The starting design is an 81-residue minibinder that lays its first and third helices against the transcription antitermination factor NusB from Bacillota. Every structure and binding outcome described here comes from computation, not from measurement.

Target sequence: MEISRNKQHDYAFQVIYSFLILETCKVTIDFQKIIELIYDEPYDEIDVFSKELLIDSLKYQNIIINFVEKYLKNWRFNRLNYCSQAILILSLAEYYYMKDVDKAVIINIAVKLAKKYAGENDYRFINGVLDNCLKENGRIE

Starting design: MLTREEMIEQLDEMIDALEEEAVTEKSEEAIEELEDFKEELMRYVDSGDGGDGDIDDDFVDTFLDALQHIIIRFVIRAALQ

A model of the two together, with the target as the first chain:
């Protein structure tokens, strides 16, 4: 039942992106339901990598946002389009909290997502932000 | 519990959010679905058939479910095309 790592990143992006848009509605959001709808599987059958990435993304969302804002040159994170927000949250959650892959791999994943879901200005922006905020020491708290 | 006015406000906020996305015709399609939903709610409110006390919990649940499905459909469509 394990889908490819590329698909795991793509589905995880879709979940976070959907969550961020729905969060504007100021209603209680059923995160597990979003996951099940995107993955088209019962939650218990979803692979461990996807679950850990999604849980870390949600759990550390605010810490990640505060950290990234330091690198946005006087822009607030919430001024970014939701696609860029989702990619940045997912990328930092994987890099800093799962710690399985290096900076270059994280940036390649993020740029691939941005090319699929966003535009040329967005993936260049995301590349630049991640190049500055992914630190070799591995901590953002 | 959402009132009719709060439901319309939620739709306006979501439409505004999607208009800020630098995304293809997929966001425009979702915005049209949300605008159609908003017009339907406004016709219901304008007709005077319901005051605040006429919207029941089942309608509110249906509204929230519809919003979720519109957004998830938008994201899935963006992923496929």
């Amino acid at each position: 039942m394990e889908i490819s790592r590329n698909k795991q990143h793509d589905y995880a992006f879709q979940v976070i992106y959907s969550f961020l848009i729905l969060e504007t509605c100021k209603v209680t959001i059923d995160f597990q339901k979003i996951i099940e709808l995107i993955y088209d599987e019962p939650y218990d059958e979803i692979d461990v990598f996807s679950k850990e990435l999604l849980i870390d993304s949600l759990k550390y969302q605010n810490i990640i946002i505060n950290f990234v804002e330091k690198y946005l040159k006087n822009w607030r994170f919430n001024r970014l389009n939701y696609c860029s927000q989702a990619i940045l949250i997912l990328s930092l959650a994987e890099y800093y909290y799962m710690k399985d892959v290096d900076k270059a791999v994280i940036i390649n994943i993020a740029v691939k997502l941005a090319k699929k879901y966003a535009g040329e200005n967005d993936y260049r922006f995301i590349n630049g932000v991640l190049d500055n905020c992914l630190k070799e020491n591995g901590r953002i708290e | 519990m959402l009132t009719r006015e709060e439901m319309i406000e939620q739709l306006d906020e979501m439409i505004d959010a999607l208009e800020e996305e630098a995304v293809t015709e997929k966001s425009e399609e979702a915005i049209e679905e949300l605008e159609d939903f908003k017009e339907e709610l406004m016709r219901y409110v304008d007709s005077g058939d319901g005051g605040d006390g006429d919207i029941d919990d089942d309608f509110v649940d249906t509204f929230l479910d519809a919003l979720q499905h519109i957004i998830i459909r938008f994201v899935i469509r963006a992923a496929l095309q």

On the binder's third helix, Ile71, Ile72, Phe74 and Val75 cover a largely hydrophobic target surface that includes Tyr17, Ile21, Leu22, Ile34 and Leu37, while Asp65 forms a salt bridge with target Lys33. On the first helix, Gln10 and Met14 meet target Cys25, and Glu21 hydrogen-bonds to target Tyr17 and the backbone of Tyr82. Each variant mutates the binder and is compared with the best design so far.

What does Ala78→Val do on the third helix?

Prediction: It stabilizes the complex and is carried forward. Alanine only grazes target Tyr117, whereas valine rests against it, probably burying more nonpolar surface.

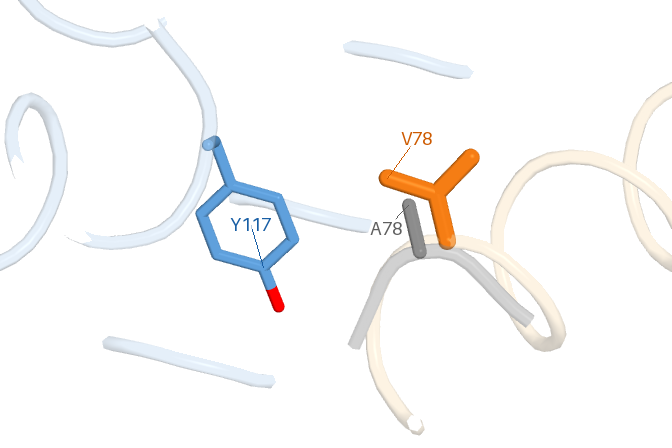
Ala78→Val beside target Tyr117, with the old side chain gray, the new one orange and target residues blue. Only one of the repeated predictions is pictured each time, with dashes for its possible hydrogen bonds; the discussion ignores those that don't recur across predictions.

How do Gln68→Glu and Val78→Leu fare on the third helix?

Prediction: Stability is essentially unchanged, and neither is kept. Glu68 retains contact with target Leu22 and adds a salt bridge to Lys33, while Leu78 still meets target Tyr117. Binder Met14 loses target Ile21 and Cys25, which may offset any gain.

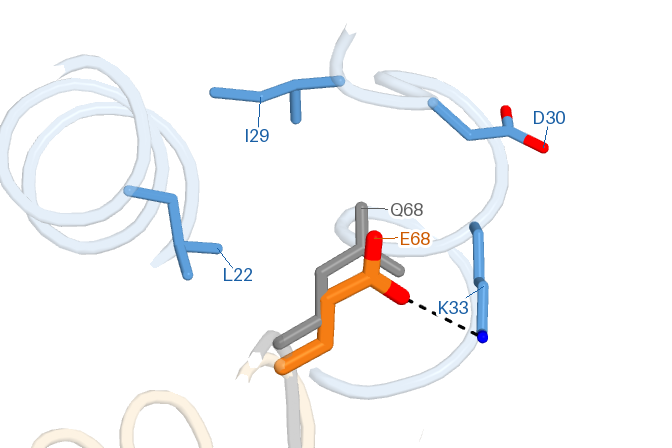
Gln68→Glu with target Leu22, Ile29, Asp30 and Lys33.

What follows from Leu64→Val with Ala79→Ile, both on the third helix?

Prediction: The pair greatly destabilizes the complex, leaving no reliable binding arrangement. Leu64 originally touches target Val27, and Ala79 sits against target Gln14 and Tyr117 with a backbone hydrogen bond to Lys116. Isoleucine may crowd that spot, but the effects cannot be separated.

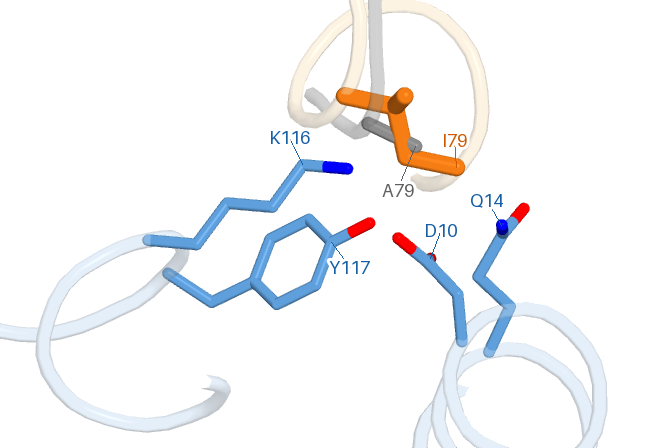
Ala79→Ile with target Gln14, Lys116 and Tyr117.

What about Gln68→Leu with Val75→Tyr?

Prediction: Stability falls sharply, and the binder cannot be placed with confidence. Gln68 normally meets target Leu22, and Val75 nestles against target Gln14, Tyr17 and Ser18. An aromatic ring may be too large for valine's place, though Leu68 could contribute.

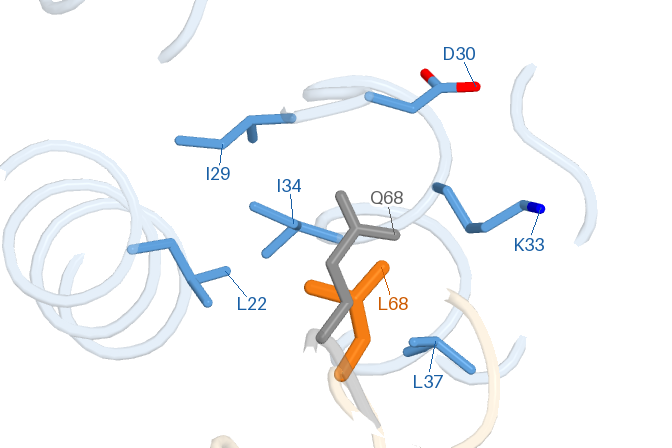
Gln68→Leu with target Leu22, Lys33, Ile34 and Leu37.

What happens with Leu2→Met, in the opening loop, and Val75→His?

Prediction: The complex is strongly destabilized, with no dependable model of the interface. Leu2 only brushes target Val27, so the likelier cause is the bulkier, more polar histidine replacing valine against target Gln14, Tyr17 and Ser18.

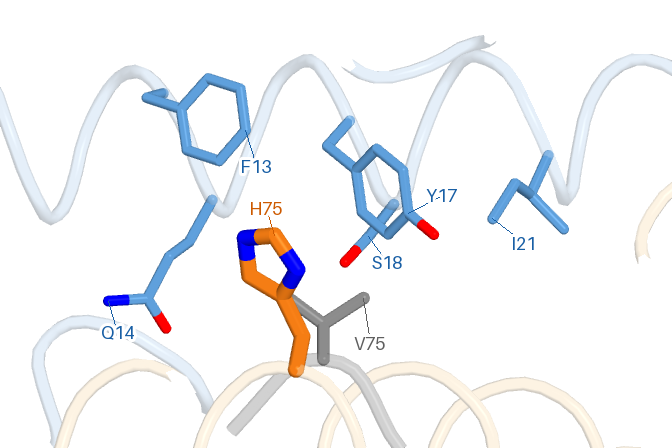
Val75→His with target Gln14, Tyr17, Ser18 and Ile21.

How does the first helix take Met14→Leu and Ala17→Leu?

Prediction: Stability stays about level, and the pair is not adopted. Leu14 keeps target Cys25 but gives up methionine's contacts with Ile21 and Leu22. Leu17 adds target Ile21 to its Tyr82 contact, while binder Leu18 loses Ile21. Hydrophobic contact seems to be redistributed without net gain.

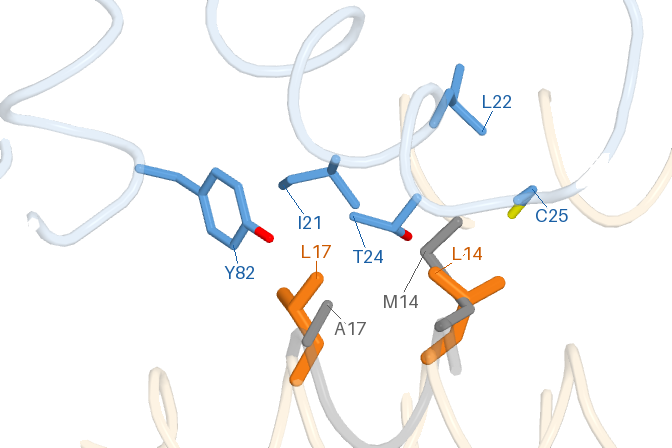
Met14→Leu and Ala17→Leu with target Ile21, Leu22, Cys25 and Tyr82.

What is the effect of Ile71→Ala with Ala79→Gly?

Prediction: Together they severely destabilize the complex, and its geometry becomes uncertain. Alanine is probably too short to cover target Ile21 and Leu22 as Ile71 does. Glycine also removes the methyl group beside target Gln14 and Tyr117.

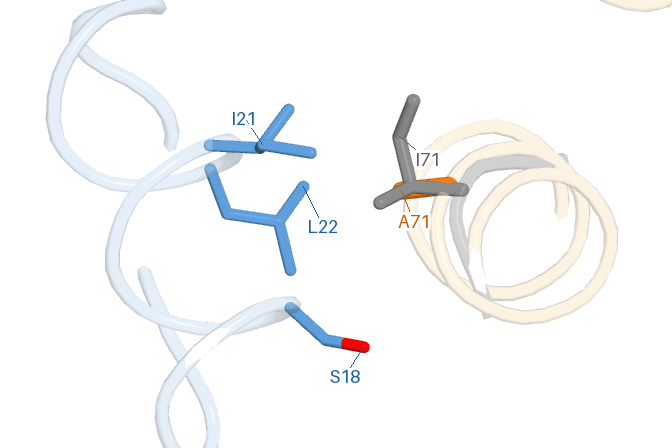
Ile71→Ala with target Ser18, Ile21 and Leu22.

What does Gln10→Asp do on the first helix?

Prediction: This mutation alone causes a large destabilization, with no trustworthy placement of the binder. Gln10 lies against target Cys25. Aspartate is shorter and charged, and may be poorly suited to sitting against that loop.

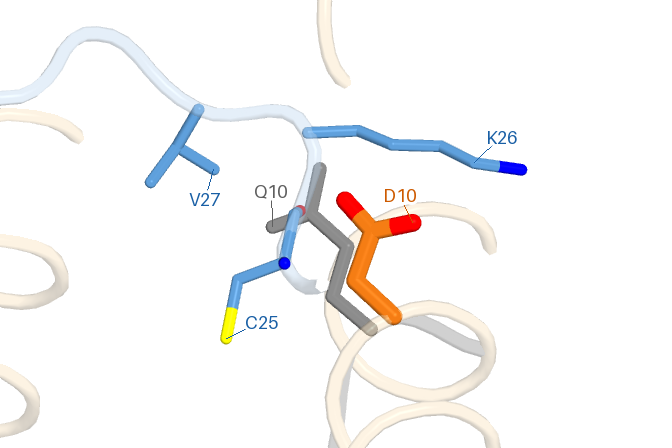
Gln10→Asp with target Cys25, Lys26 and Val27.

How do Glu13→Tyr, on the first helix, and Ala79→Gly perform?

Prediction: They stabilize the complex, and both are kept. Glu13 hardly reaches target Thr24 and Cys25, whereas tyrosine lies along Lys26, plausibly against its hydrocarbon stem. Binder Leu2 gains target Val27 and Met14 gains Thr24, although Phe74 loses Tyr17 and Ile76 loses Ile38. Gly79 gives up the backbone hydrogen bond and only skims target Lys116 and Tyr117. Its tolerance here points to Ile71→Ala as the likely problem in the earlier pairing.

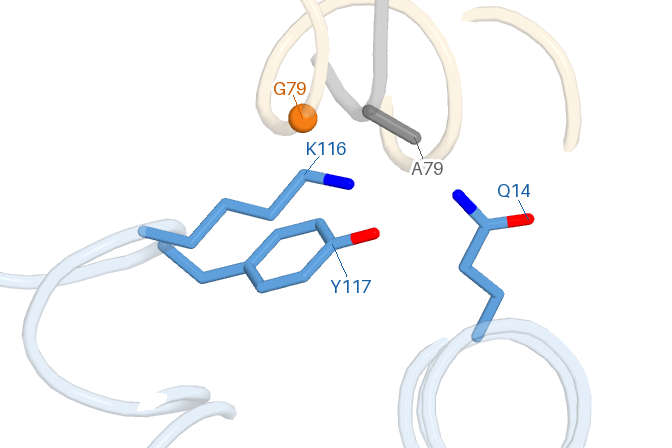
Ala79→Gly with target Gln14, Lys116 and Tyr117.

What comes of Val75→Ile?

Prediction: One added carbon destabilizes the complex substantially. Isoleucine touches the same target residues, Gln14, Tyr17 and Ser18, and Gly79 regains the hydrogen bond to target Lys116. However, binder Leu18 and Phe74 lose target Ile21, and Met14 loses Thr24. A larger side chain may lever its neighbors away, which also fits the tyrosine and histidine results.

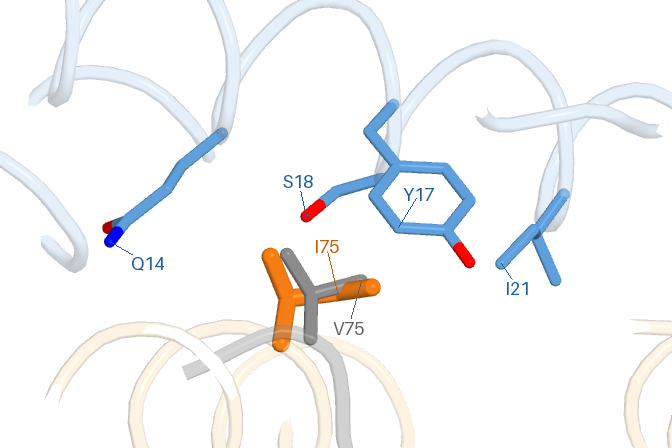
Val75→Ile with target Gln14, Tyr17, Ser18 and Ile21.

What results from Glu21→Asp with Val78→Tyr?

Prediction: The complex becomes far less stable. Asp21 still hydrogen-bonds to target Tyr17 but loses the close fit against Tyr17, Asn81 and Tyr82, along with the bond to Tyr82's backbone. Tyr78 adds contact with target Tyr17 and a hydrogen bond to the Tyr117 backbone. Glutamate's reach probably matters, though the larger ring may share responsibility.

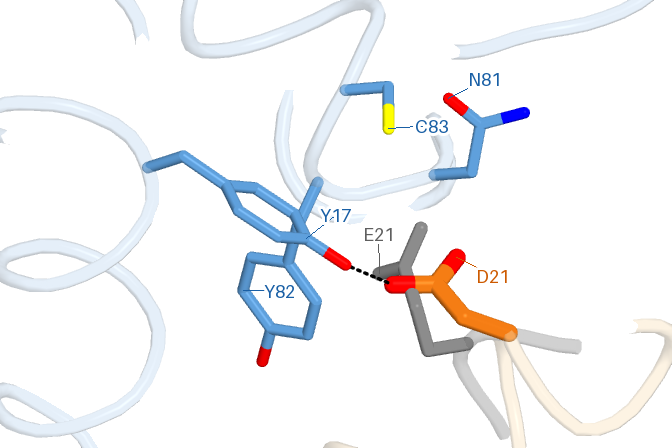
Glu21→Asp with target Tyr17, Asn81, Tyr82 and Cys83.

How do Met14→Val and Ile71→Tyr affect the complex?

Prediction: They destabilize it heavily, and no convincing bound structure emerges. Met14 spans target Ile21, Leu22, Thr24 and Cys25, while Ile71 meets target Ser18, Ile21 and Leu22. Valine may underfill this shared patch, and tyrosine may overfill it.

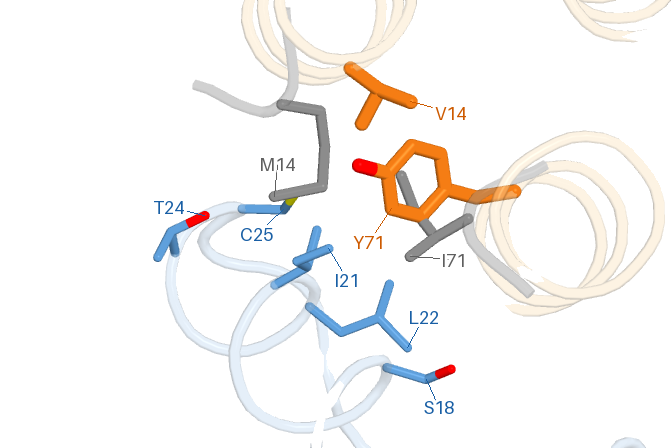
Ile71→Tyr and Met14→Val with target Ser18, Ile21, Leu22 and Cys25.

What do Asp57→Glu and Ile76→Gln do on the third helix?

Prediction: The complex gains stability, and both are carried forward. Ile76 scarcely touches target Gln14, but glutamine hydrogen-bonds to it, amide to amide. Position 57 has no persistent target contact either way, so the new bond is the likelier, though unproven, explanation.

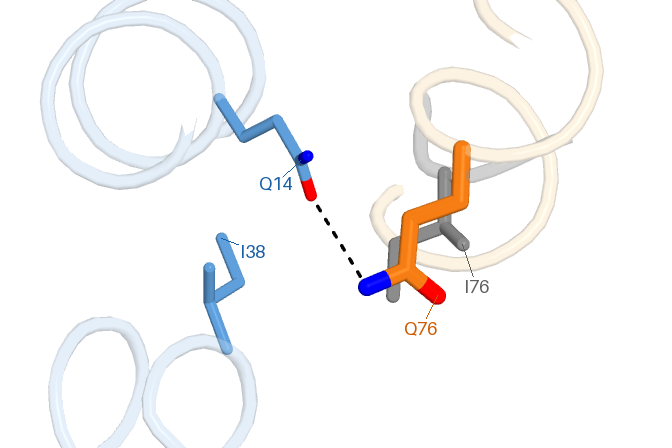
Ile76→Gln with target Gln14 and Ile38.

What happens with Ala17→Ile and Ile72→Val?

Prediction: This pair destabilizes the complex. Ile17 meets target Thr24 and Tyr82, just as alanine does. Val72 keeps target Leu37 and Ile38 but loses Ile34, and binder Leu18 loses target Ile21. Thinner hydrophobic coverage may be the cause.

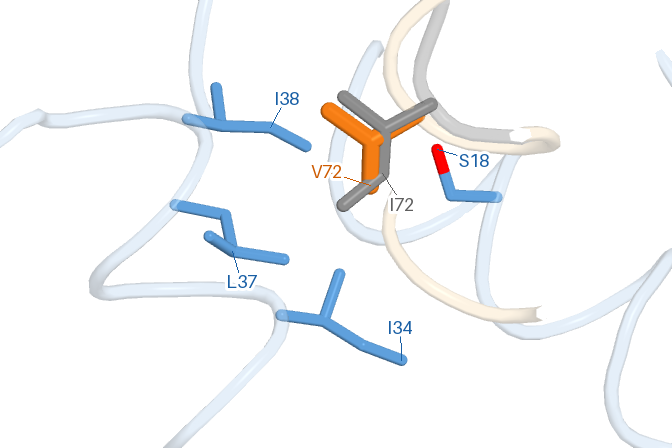
Ile72→Val with target Ile34, Leu37 and Ile38.

How does the third helix take Leu67→Met and His69→Arg?

Prediction: The variant stabilizes the complex and becomes the best design so far. Leu67 only brushes target Leu22 and Cys25, while the longer, flexible methionine settles against Cys25. Arg69 keeps histidine's contact with target Leu37 but brings positive charge near Lys33. Better packing may outweigh that repulsion, though neither mutation is tested alone.

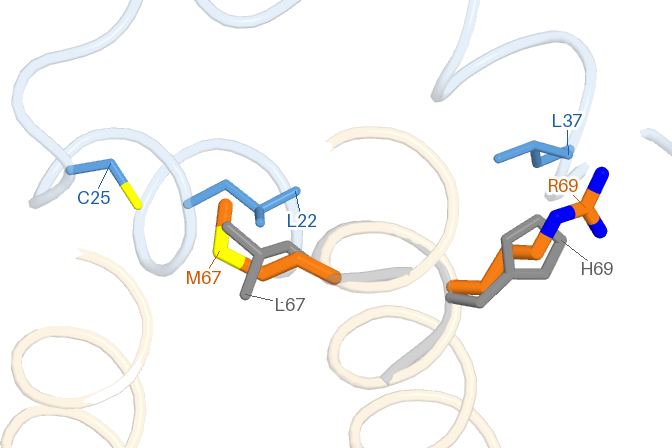
Leu67→Met and His69→Arg with target Leu22, Cys25 and Leu37.

What about Leu18→Phe, on the first helix, with Ile72→Val?

Prediction: A large loss of stability follows. Phe18 touches target Ile21 as leucine does, and Val72 again loses target Ile34. Binder Met14 and Met67 lose target Thr24 and Cys25, respectively, despite gains elsewhere around the same loop. The bulkier ring may shift the helices.

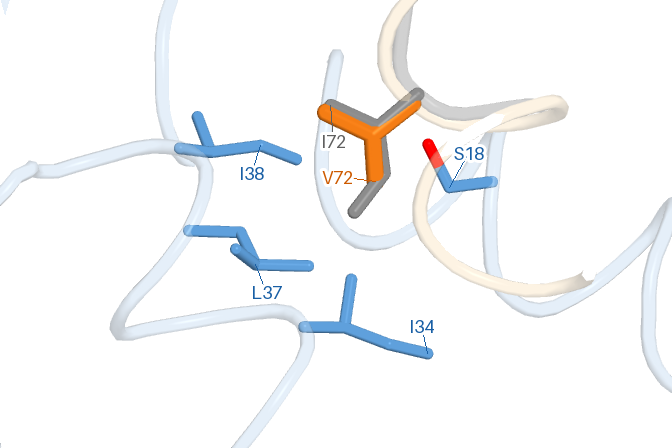
Ile72→Val with target Ser18, Ile34, Leu37 and Ile38.

What do Ile55→Phe, in a loop, and Leu64→Ala do?

Prediction: They destabilize the complex. Position 55 makes no lasting target contact, and position 64 only grazes target Val27 before and after. The effect may be indirect: binder Leu2, Tyr13 and Met67 lose their contacts with target Val27, Lys26 and Cys25, although Gln10 and Gln68 gain others.

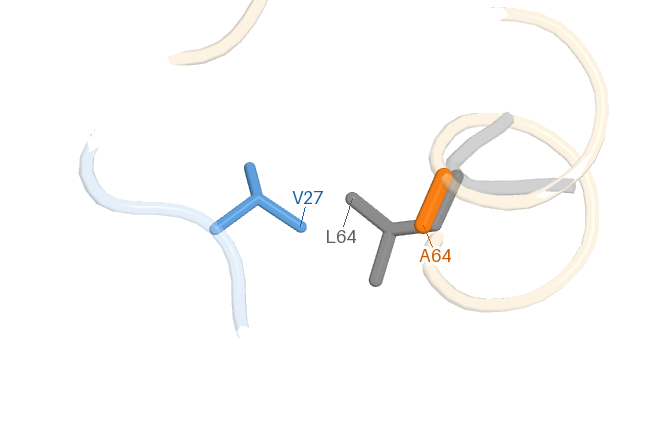
Leu64→Ala beside target Val27.

How do Glu5→Arg, on the first helix, and Asp56→Pro, in a loop, fare?

Prediction: The complex is less stable. Neither position consistently touches the target, before or after. Binder Met14 loses target Thr24 while Gln10 and Leu64 gain Lys26 and Val27, so the contacts offer no clear explanation.

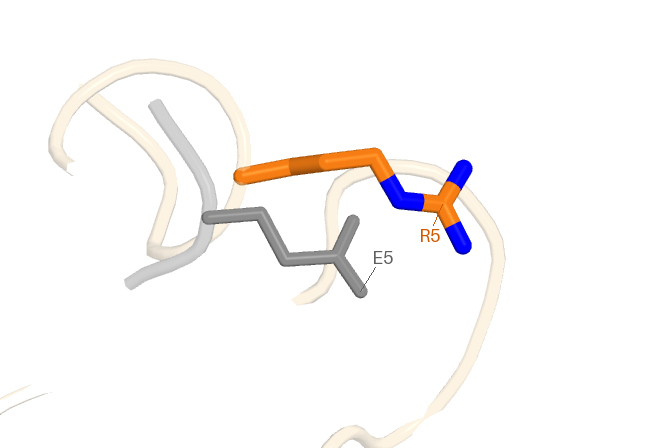
Glu5→Arg, with no target residue close enough to draw.

What is the effect of Ala17→Ile with Leu64→Ala?

Prediction: The combination is destabilizing. Ile17 adds target Tyr82 to its Thr24 contact, and Ala64, like leucine, only skims the loop at target Val27. Binder Leu2 and Gln10 lose Val27 while Phe63 gains it, and Tyr13 trades target Lys26 for Thr24. Both variants containing Ala64 lose the Leu2 and Tyr13 contacts, suggesting that Leu64 helps support them.

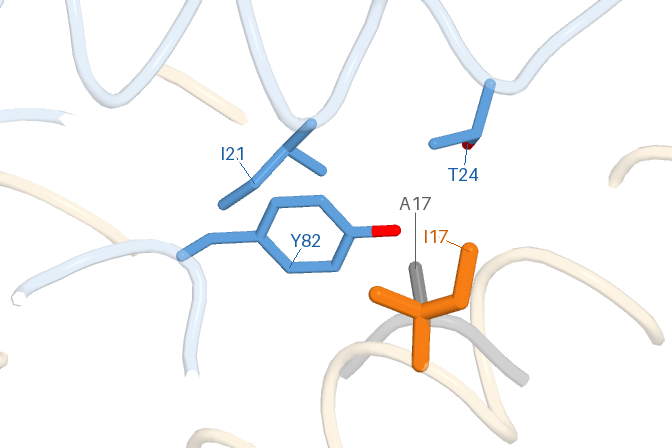
Ala17→Ile with target Ile21, Thr24 and Tyr82.

The best design overall carries Glu13→Tyr, Asp57→Glu, Leu67→Met, His69→Arg, Ile76→Gln, Ala78→Val and Ala79→Gly. It is predicted to form a far more stable complex than the starting design, with a confidently modelled interface.

Final design: MLTREEMIEQLDYMIDALEEEAVTEKSEEAIEELEDFKEELMRYVDSGDGGDGDIDEDFVDTFLDAMQRIIIRFVQRVGLQ

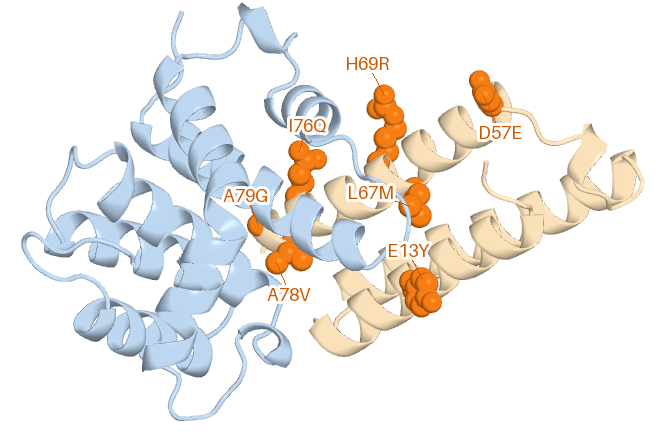
The final complex, with the target pale blue, the binder pale orange and side chains that differ from the start as orange spheres.

For this target, the predictions favor a closely fitted hydrophobic center: binder Ile71 on target Ile21 and Leu22, Ile72 across Ile34, Leu37 and Ile38, and a small Val75 against Gln14, Tyr17 and Ser18. At the edges, they favor valine at binder position 78 against target Tyr117, and methionines at 14 and 67 and tyrosine at 13 around the target's Cys25–Lys26 loop. Polar side chains with enough reach complete the modelled interface: binder Gln10 at that loop, Glu21 at target Tyr17 and Tyr82, and Gln76 at target Gln14.

The clearest things to avoid, each tested alone, are enlarging Val75 and replacing Gln10 with aspartate. Paired mutations also argue, less directly, against resizing Ile71, shortening Glu21, Leu64 or Ile72, and adding bulk at binder positions 18 or 79. An extra salt bridge or hydrogen bond does not guarantee a predicted gain, especially when packing is lost elsewhere.